# An antibody Fv against the arabinose operon regulatory protein

The target is the arabinose operon regulatory protein from Mycoplasmatota, or possibly one domain of it.

Target sequence: MNIKSHTNKTEQIIQNAVKYINSNYSDLNVSLESVSDYLNISVSYLSMLFSKNQKISFNKYLVKVRMEKAKELLKFTKDKVINISRLVGYNEVYYFSHSFKKYTGVSPKEFRANV

Starting antibody Fv: VH: DVQLQESGPSLVKPSQTLSLTCSVTGDSVKVGSWSWIRKFPGNRLEYMGYVSYKRKTIYNPSLKSRISITRDTSKNQYYLDLNSVTTEDTATYYCANDLKNYWGQGTLVTVSA VL: DIVLTQSPATLSVTPGNSVSLSCRASQSIEMGLHWYQQKSHESPRLLIKFADLLESGIPSRFSGSGSGTDFTLSINSVETEDFGMYFCQQVYGKLYTFGGGTKLEIK

This is the structural model for those sequences.
Amino acid sequence: MNIKSHTNKTEQIIQNAVKYINSNYSDLNVSLESVSDYLNISVSYLSMLFSKNQKISFNKYLVKVRMEKAKELLKFTKDKVINISRLVGYNEVYYFSHSFKKYTGVSPKEFRANV
Amino acid sequence: DVQLQESGPSLVKPSQTLSLTCSVTGDSVKVGSWSWIRKFPGNRLEYMGYVSYKRKTIYNPSLKSRISITRDTSKNQYYLDLNSVTTEDTATYYCANDLKNYWGQGTLVTVSA
Amino acid sequence: DIVLTQSPATLSVTPGNSVSLSCRASQSIEMGLHWYQQKSHESPRLLIKFADLLESGIPSRFSGSGSGTDFTLSINSVETEDFGMYFCQQVYGKLYTFGGGTKLEIK
């Protein structure tokens, strides 16, 4: 077995998953299932690899990408919170606001007021 | 505790449809992947397929034209339909969530005239 | 389709001795392999996840190794309760597949 070749393939899978998420986070349909389909591997294998190599779960990583982009939009634009929620991949502003508060500790409105 | 229980006929005639139900308690079939696996008399295991998040299904190509796996989240059940059975479909059928290591006890289904 | 070939088909062993069971994949599956034990009239029992991770509650005499295409289940000092069927399963591809099994029997 070529240990270096194995390590490179695992890193390629994870790098491609991360790249896909970072490019597509605004699509509300991004999920373990859609990314695993894109990579042509199982959900089980992607979930295990992601947790092992990224030290956080796939879902936590996706939330992180979406919320960091939401913070940027709140800080540098005047867009309404409902529009920002859609731009970062949420179809309901209430759920977005709840997730944002869980992630940052404050509501989107409060976050914007303090930047 | 999570329990999976297969139910359905133990005898099916050739050319009929084999229909099985998996009743799940202690977890929700709405989340995750829920599968059917069978063991033939020669101790060979075959992964038949699964239904997962948003009703996406993956089927074994050898069964693709004959198999349907569906679920009913209100009853917390999922189902196997295998059309046009032959004696070669005689097996013990398991429902499973193998990612979480949940297995039913299995039910023997015999296909004979 | 990812085909798993298990060898040997049957392995006879005296309790107390150690054995190794082989599973070979038709293409690389990285670490995406599980090992199961199945005794008569029982459901499969998961032993090893992702090639080498021992499942909770499984005796430490069981271990797994390998990656890519060649995988091994090792049983150190076989006990009488260990006799039965052993299956590998790949979980790398979207459709999971099983190997043909190895029967472990008393010599």

Numbering is sequential along each chain shown. The target site is mostly helical: His6 and Lys9 lie near the amino terminus, Glu33 and Asp37 form an acidic stretch, and a loop bearing Ile41 and Ser42 leads into a helix presenting Val43, Ser44, Tyr45, Ser47, Met48 and Lys52.

All structures and effects here are predicted, and none is measured. Each variant is made from the baseline, the best design so far, and compared with it. The starting Fv has no reliably modelled position on the target.

## 1. Light-chain Glu30 to Leu

Glu30, in CDR-L1, has no assignable contacts. What leucine does to predicted binding is leave it about as it is. The Fv's placement remains uncertain, and the baseline stands.

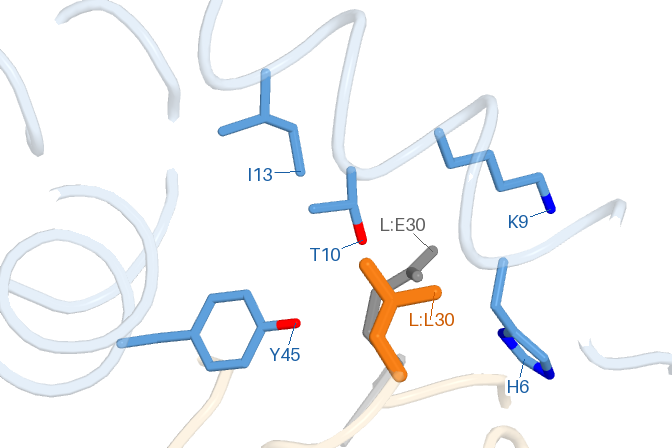
Light-chain Glu30 (gray) to Leu (orange), with target residues including His6, Lys9 and Tyr45 (blue). Dashes in these pictures mark polar contacts in a single prediction; only those that persist from model to model count as bonds in the text.

## 2. Heavy-chain Tyr53 to Ala, light-chain Val91 to Thr

These residues, in CDR-H2 and CDR-L3 respectively, also lack defined partners. The two substitutions together: no real change in predicted binding. Removing a ring and adding a hydroxyl yields no dependable arrangement, and neither is kept.

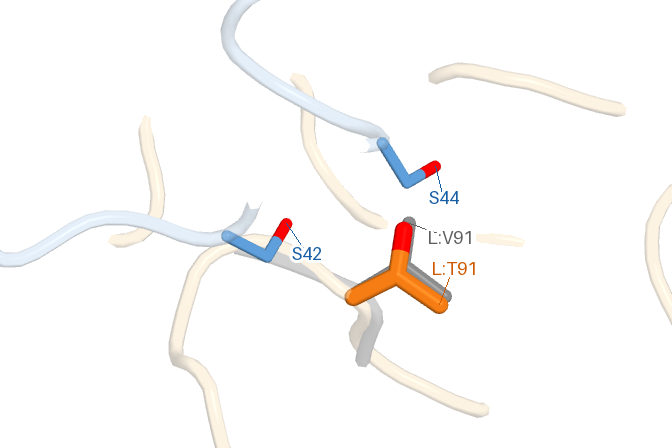
Light-chain Val91 to Thr, with target Ser42 and Ser44.

## 3. Light-chain Gly32 to Tyr

A large ring replaces a CDR-L1 glycine with no established contacts. The computed reading is a probable loss in affinity. The model is too uncertain to explain why, and glycine stays.

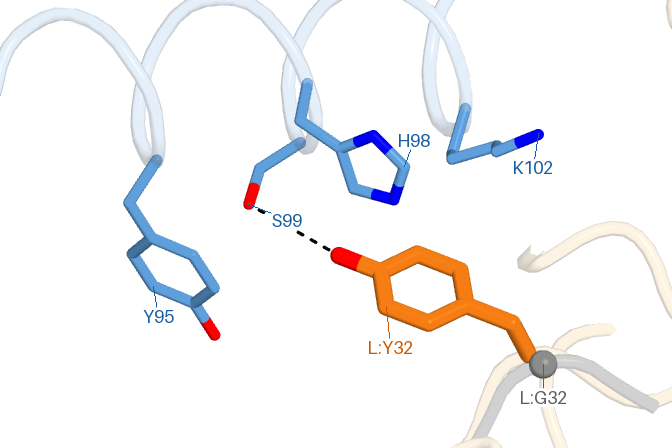
Light-chain Gly32 to Tyr, the old binder laid onto the new pose, with target Tyr95, His98, Ser99 and Lys102.

## 4. Light-chain Gly93 to Thr

Gly93, in CDR-L3, has no defined partner. Threonine leaves the modelled hold on the target far tighter than the baseline's. The Fv now takes a credible position, although Thr93 only grazes target Ser42. So light a contact suggests an indirect effect: replacing flexible glycine may steady the loop in a useful shape. This variant becomes the baseline.

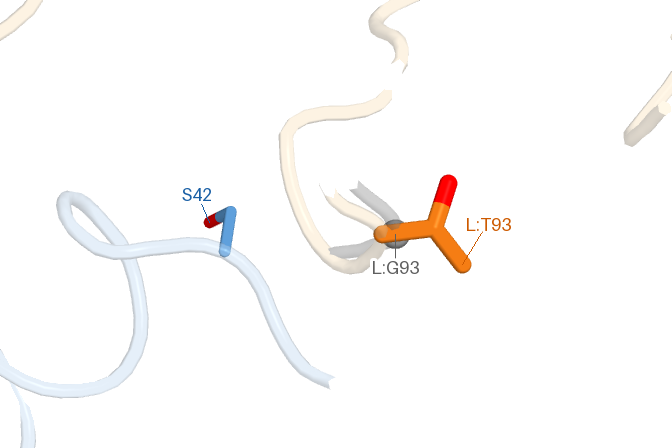
Light-chain Gly93 to Thr, with target Ser42.

## 5. Light-chain Glu30 to Val and Tyr96 to Asp

Glu30 now rests against target Lys9, and Tyr96, in CDR-L3, against target Ser42. Following these substitutions, the predicted complex is far less stable, and the Fv loses its defined position. Removing an acid beside lysine, or an aromatic packing surface, could be responsible, but the effects cannot be separated. Both are discarded.

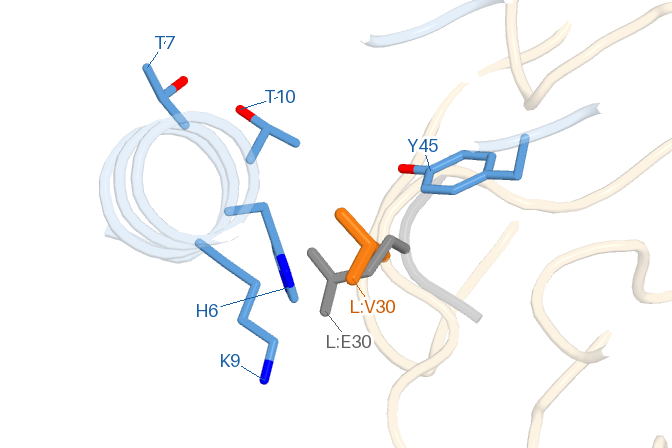
Light-chain Glu30 to Val, with target His6, Lys9 and Tyr45.

## 6. Light-chain Met31 to Leu

Met31, in CDR-L1, hydrogen-bonds through its backbone to target Tyr45. With leucine, the binder is expected to hold about as firmly. The bond, which needs no particular side chain, survives, and added packing against Tyr45 brings no clear benefit. Methionine stays.

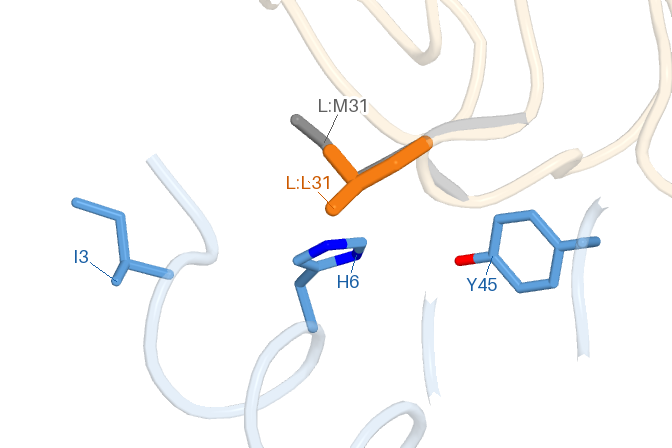
Light-chain Met31 to Leu, with target Ile3, His6 and Tyr45.

## 7. Heavy-chain Ser33 to Tyr

Ser33, in CDR-H1, makes no consistent contact with the target. The predicted effect of tyrosine is to strengthen binding. It lies against target Glu33 and Val43, its ring probably spanning a gap that serine cannot and covering nonpolar surface. Tyr33 joins the baseline.

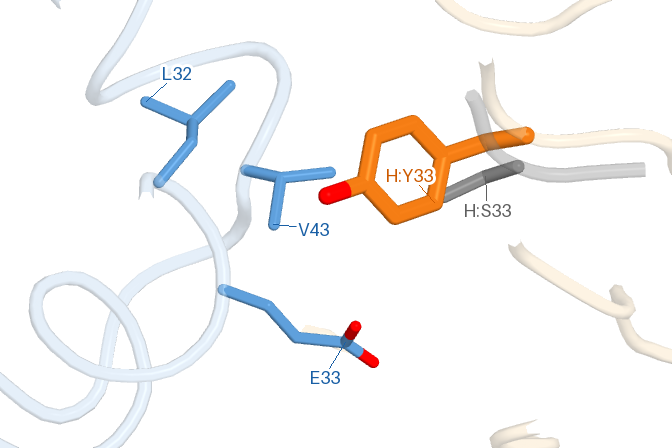
Heavy-chain Ser33 to Tyr, with target Leu32, Glu33 and Val43.

## 8. Heavy-chain Tyr33 to Ser, light-chain Glu30 to Thr

Tyr33 contacts target Glu33 and Val43, while Glu30 contacts target His6 and Lys9. This pair of substitutions: a far worse binder, as computed. Ser33 loses the ring's contacts, Thr30 meets target Lys9 and Thr10 and hydrogen-bonds to Tyr45, and light-chain Lys94 gains a hydrogen bond to target Ser36. The loss exceeds what undoing variant 7 should cost, suggesting that glutamate's charge or reach also matters. Neither substitution is kept.

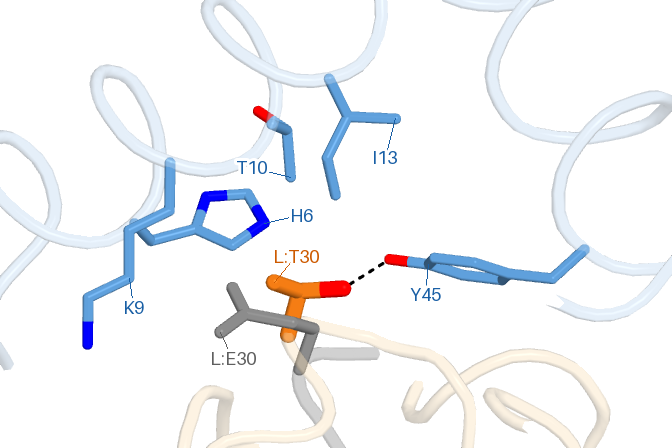
Light-chain Glu30 to Thr, with target His6, Lys9, Thr10 and Tyr45.

## 9. Light-chain Ile29 to Val and Phe50 to Leu

Ile29, in CDR-L1, has no lasting target contact, whereas Phe50, in CDR-L2, lies against target Ser44, Tyr45 and Met48. The prediction reads as a probable gain in affinity. Val29 stays out of contact, and Leu50 meets target Tyr45, Met48 and Lys52.

Elsewhere in the light chain, Leu53 now reaches target Lys52, Ser67 touches target His6, and Tyr96 hydrogen-bonds to target Ser44. Smaller side chains may let the chain settle more snugly, though neither substitution can be credited alone. Both enter the baseline.

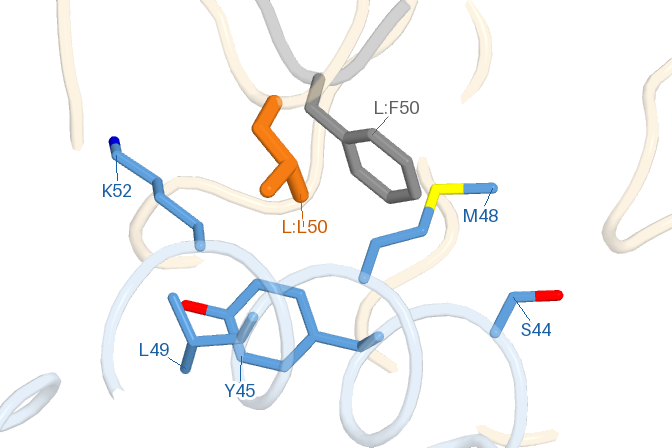
Light-chain Phe50 to Leu, with target Ser44, Tyr45, Met48 and Lys52.

## 10. Heavy-chain Tyr33 to Ser

This time the ring against target Glu33 and Val43 is removed on its own. Serine leaves the predicted hold looser than the baseline's. It finds no stable partner, and the bond from light-chain Tyr96 to target Ser44 disappears too. Tyr33 therefore seems to support the neighbouring interface as well as its own patch, and it is retained.

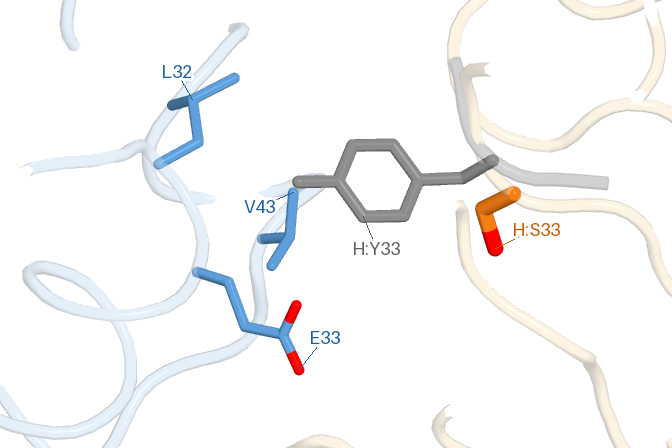
Heavy-chain Tyr33 to Ser, with target Leu32, Glu33 and Val43.

## 11. Light-chain Met31 to Leu

In the current baseline, Met31 still bonds through its backbone to target Tyr45. Following the substitution, the modelled complex is about equally stable. The bond persists, while light-chain Ser67 loses target His6 at no evident cost. The backbone again appears to be what counts, and methionine stays.

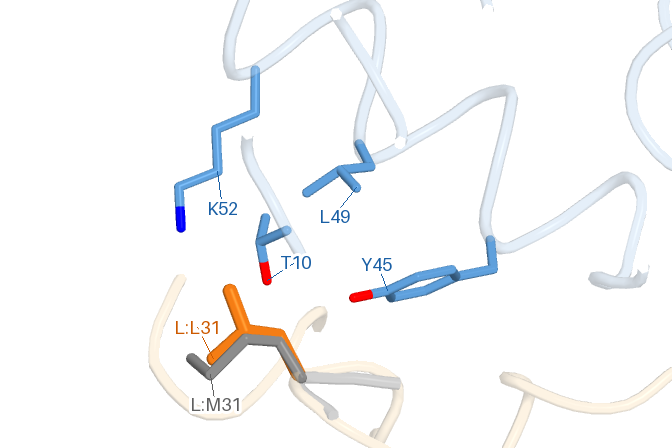
Light-chain Met31 to Leu, with target Thr10, Tyr45, Leu49 and Lys52.

## 12. Heavy-chain Val31 to Ile

Val31, in CDR-H1, has no regular target partner. With isoleucine, the binder is predicted to hold about as firmly. The larger side chain still makes no contact, which probably explains the tolerance, although heavy-chain Tyr33 gains a hydrogen bond to target Glu33. The baseline stands.

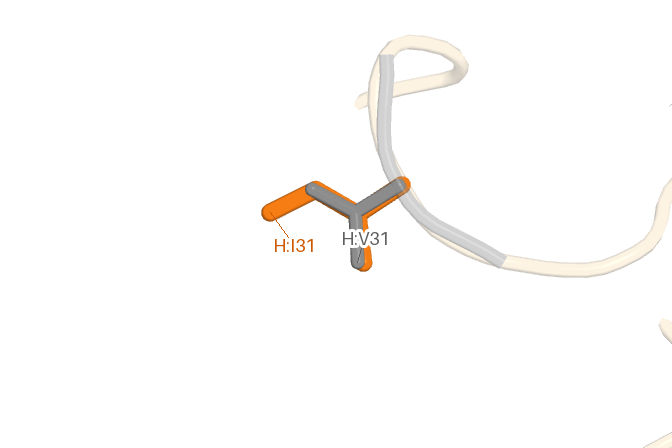
Heavy-chain Val31 to Ile, with no target residue near enough to draw.

## 13. Light-chain Thr93 to His

Thr93 just brushes target Ser42. What histidine does to computed binding is leave it much the same. It brushes Ser42 too, while light-chain Lys94 loses its packing against target Asp37. That such different side chains serve alike fits the idea that replacing glycine is what matters. Threonine stays.

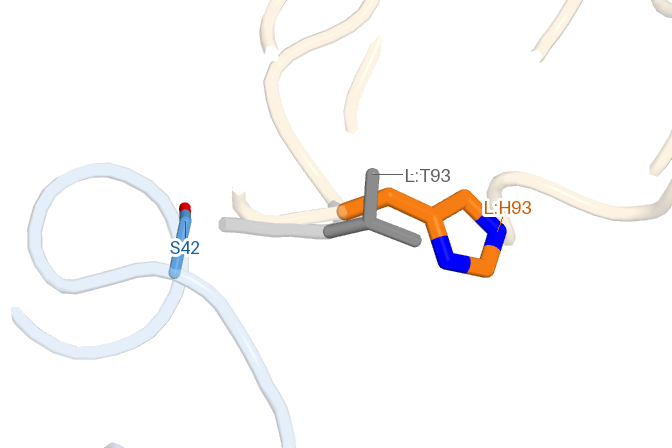
Light-chain Thr93 to His, with target Ser42.

## 14. Heavy-chain Tyr53 to Arg

Tyr53 makes glancing contact with target Ser31. Arginine here: no appreciable change in predicted binding. It has no consistent partner, and light-chain Ser67 loses target His6. Position 53 appears peripheral, and the substitution is dropped.

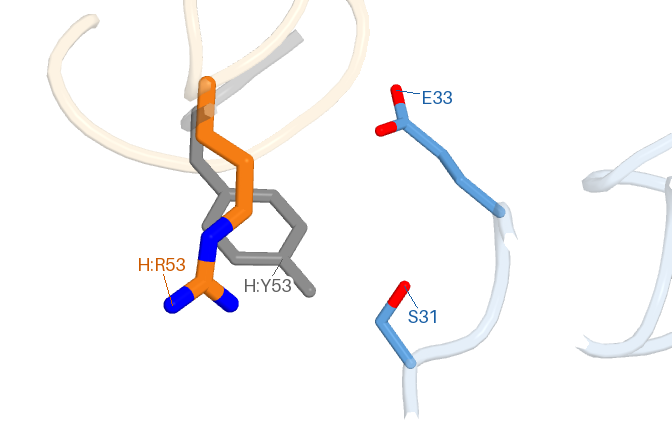
Heavy-chain Tyr53 to Arg, with target Ser31 and Glu33.

## 15. Heavy-chain Lys54 to His

Lys54, in CDR-H2, skims target Asn29, Ser31 and Glu33. The modelled reading for histidine is probably no real difference. It still skims Ser31 and Glu33, suggesting that lysine's charge contributes little through so loose a contact. The baseline is unchanged.

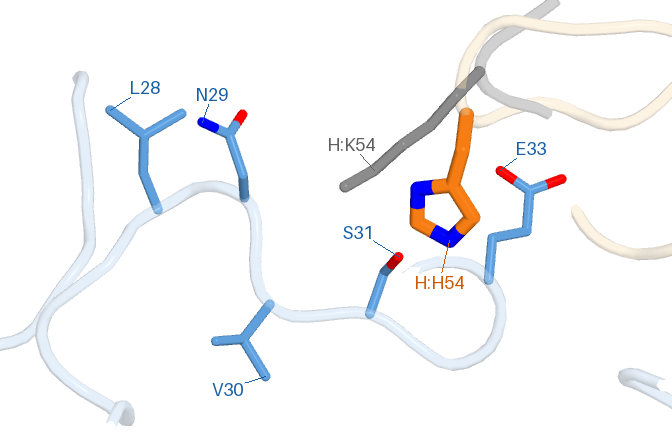
Heavy-chain Lys54 to His, with target Asn29, Ser31 and Glu33.

## 16. Heavy-chain Leu99 to Lys

Leu99, in CDR-H3, sits against target Ser44 and Ser47. Lysine leaves the predicted hold far looser. It hydrogen-bonds to Ser47, and heavy-chain Tyr33 and Tyr53 gain bonds to target Glu33. However, leucine's packing is gone, light-chain Tyr96 loses its bond to target Ser44, and light-chain Ser67 parts from target His6. Partly burying a charge probably costs more than the new bonds repay. Leucine stays.

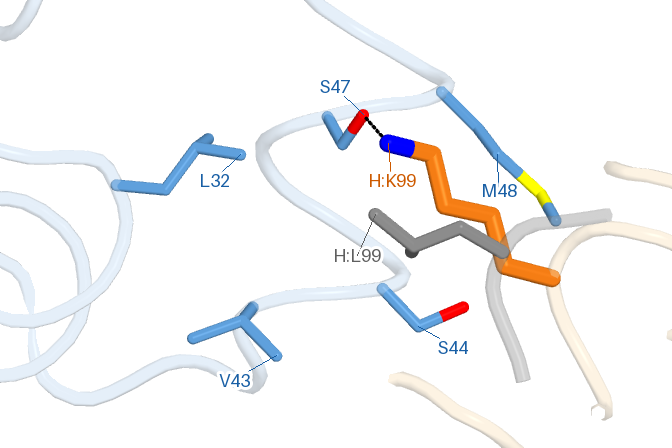
Heavy-chain Leu99 to Lys, with target Val43, Ser44, Ser47 and Met48.

## 17. Light-chain Lys94 to Leu

Lys94, in CDR-L3, lies against target Asp37 and forms a salt bridge with it. Following the substitution, the computed complex is less stable. Leucine only grazes target Ser42 and cannot pair with an acid, so the missing salt bridge is the likely cause. Lysine is retained.

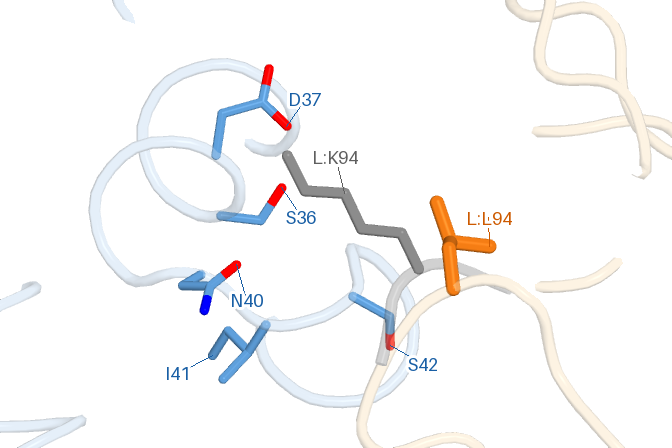
Light-chain Lys94 to Leu, with target Ser36, Asp37 and Ser42.

## What the target wants from a binder

The best design is variant 9, predicted to bind far better than the starting Fv, with moderate confidence in its interface. It carries heavy-chain Ser33 to Tyr and light-chain Ile29 to Val, Phe50 to Leu and Gly93 to Thr.

Final sequence: VH: DVQLQESGPSLVKPSQTLSLTCSVTGDSVKVGYWSWIRKFPGNRLEYMGYVSYKRKTIYNPSLKSRISITRDTSKNQYYLDLNSVTTEDTATYYCANDLKNYWGQGTLVTVSA VL: DIVLTQSPATLSVTPGNSVSLSCRASQSVEMGLHWYQQKSHESPRLLIKLADLLESGIPSRFSGSGSGTDFTLSINSVETEDFGMYFCQQVYTKLYTFGGGTKLEIK

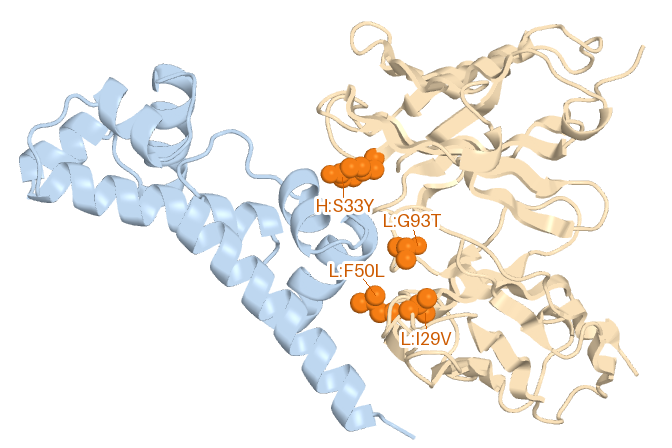
The whole final complex, with the target pale blue, the binder pale orange and side chains that differ from the start as orange spheres.

The predictions favor a CDR-L3 laid along the target loop. Light-chain Val91 and Tyr92 make backbone hydrogen bonds to target Ser42, Tyr92 covers target Ile41 and Tyr45, and Tyr96 bonds to target Ser44. This arrangement does best with threonine or histidine at light-chain position 93 and a positive Lys94 facing target Asp37.

On the heavy chain, the predictions favor an aromatic Tyr33 against target Glu33 and Val43, and a nonpolar Leu99 against target Ser44 and Ser47. Heavy-chain Tyr50, Ser52 and Lys56 add contacts whose importance is untested. On the light chain, Leu50 with Val29 is favored, as probably is an acidic Glu30 beside target His6 and Lys9, though both conclusions rest on paired substitutions.

Light-chain position 31 and heavy-chain positions 31, 53 and 54 tolerate the replacements tried without gain. The predictions argue against glycine at light-chain 93, removing the charge at light-chain 94, shrinking heavy-chain 33 to serine, and placing lysine at heavy-chain 99, even when new hydrogen bonds appear in exchange.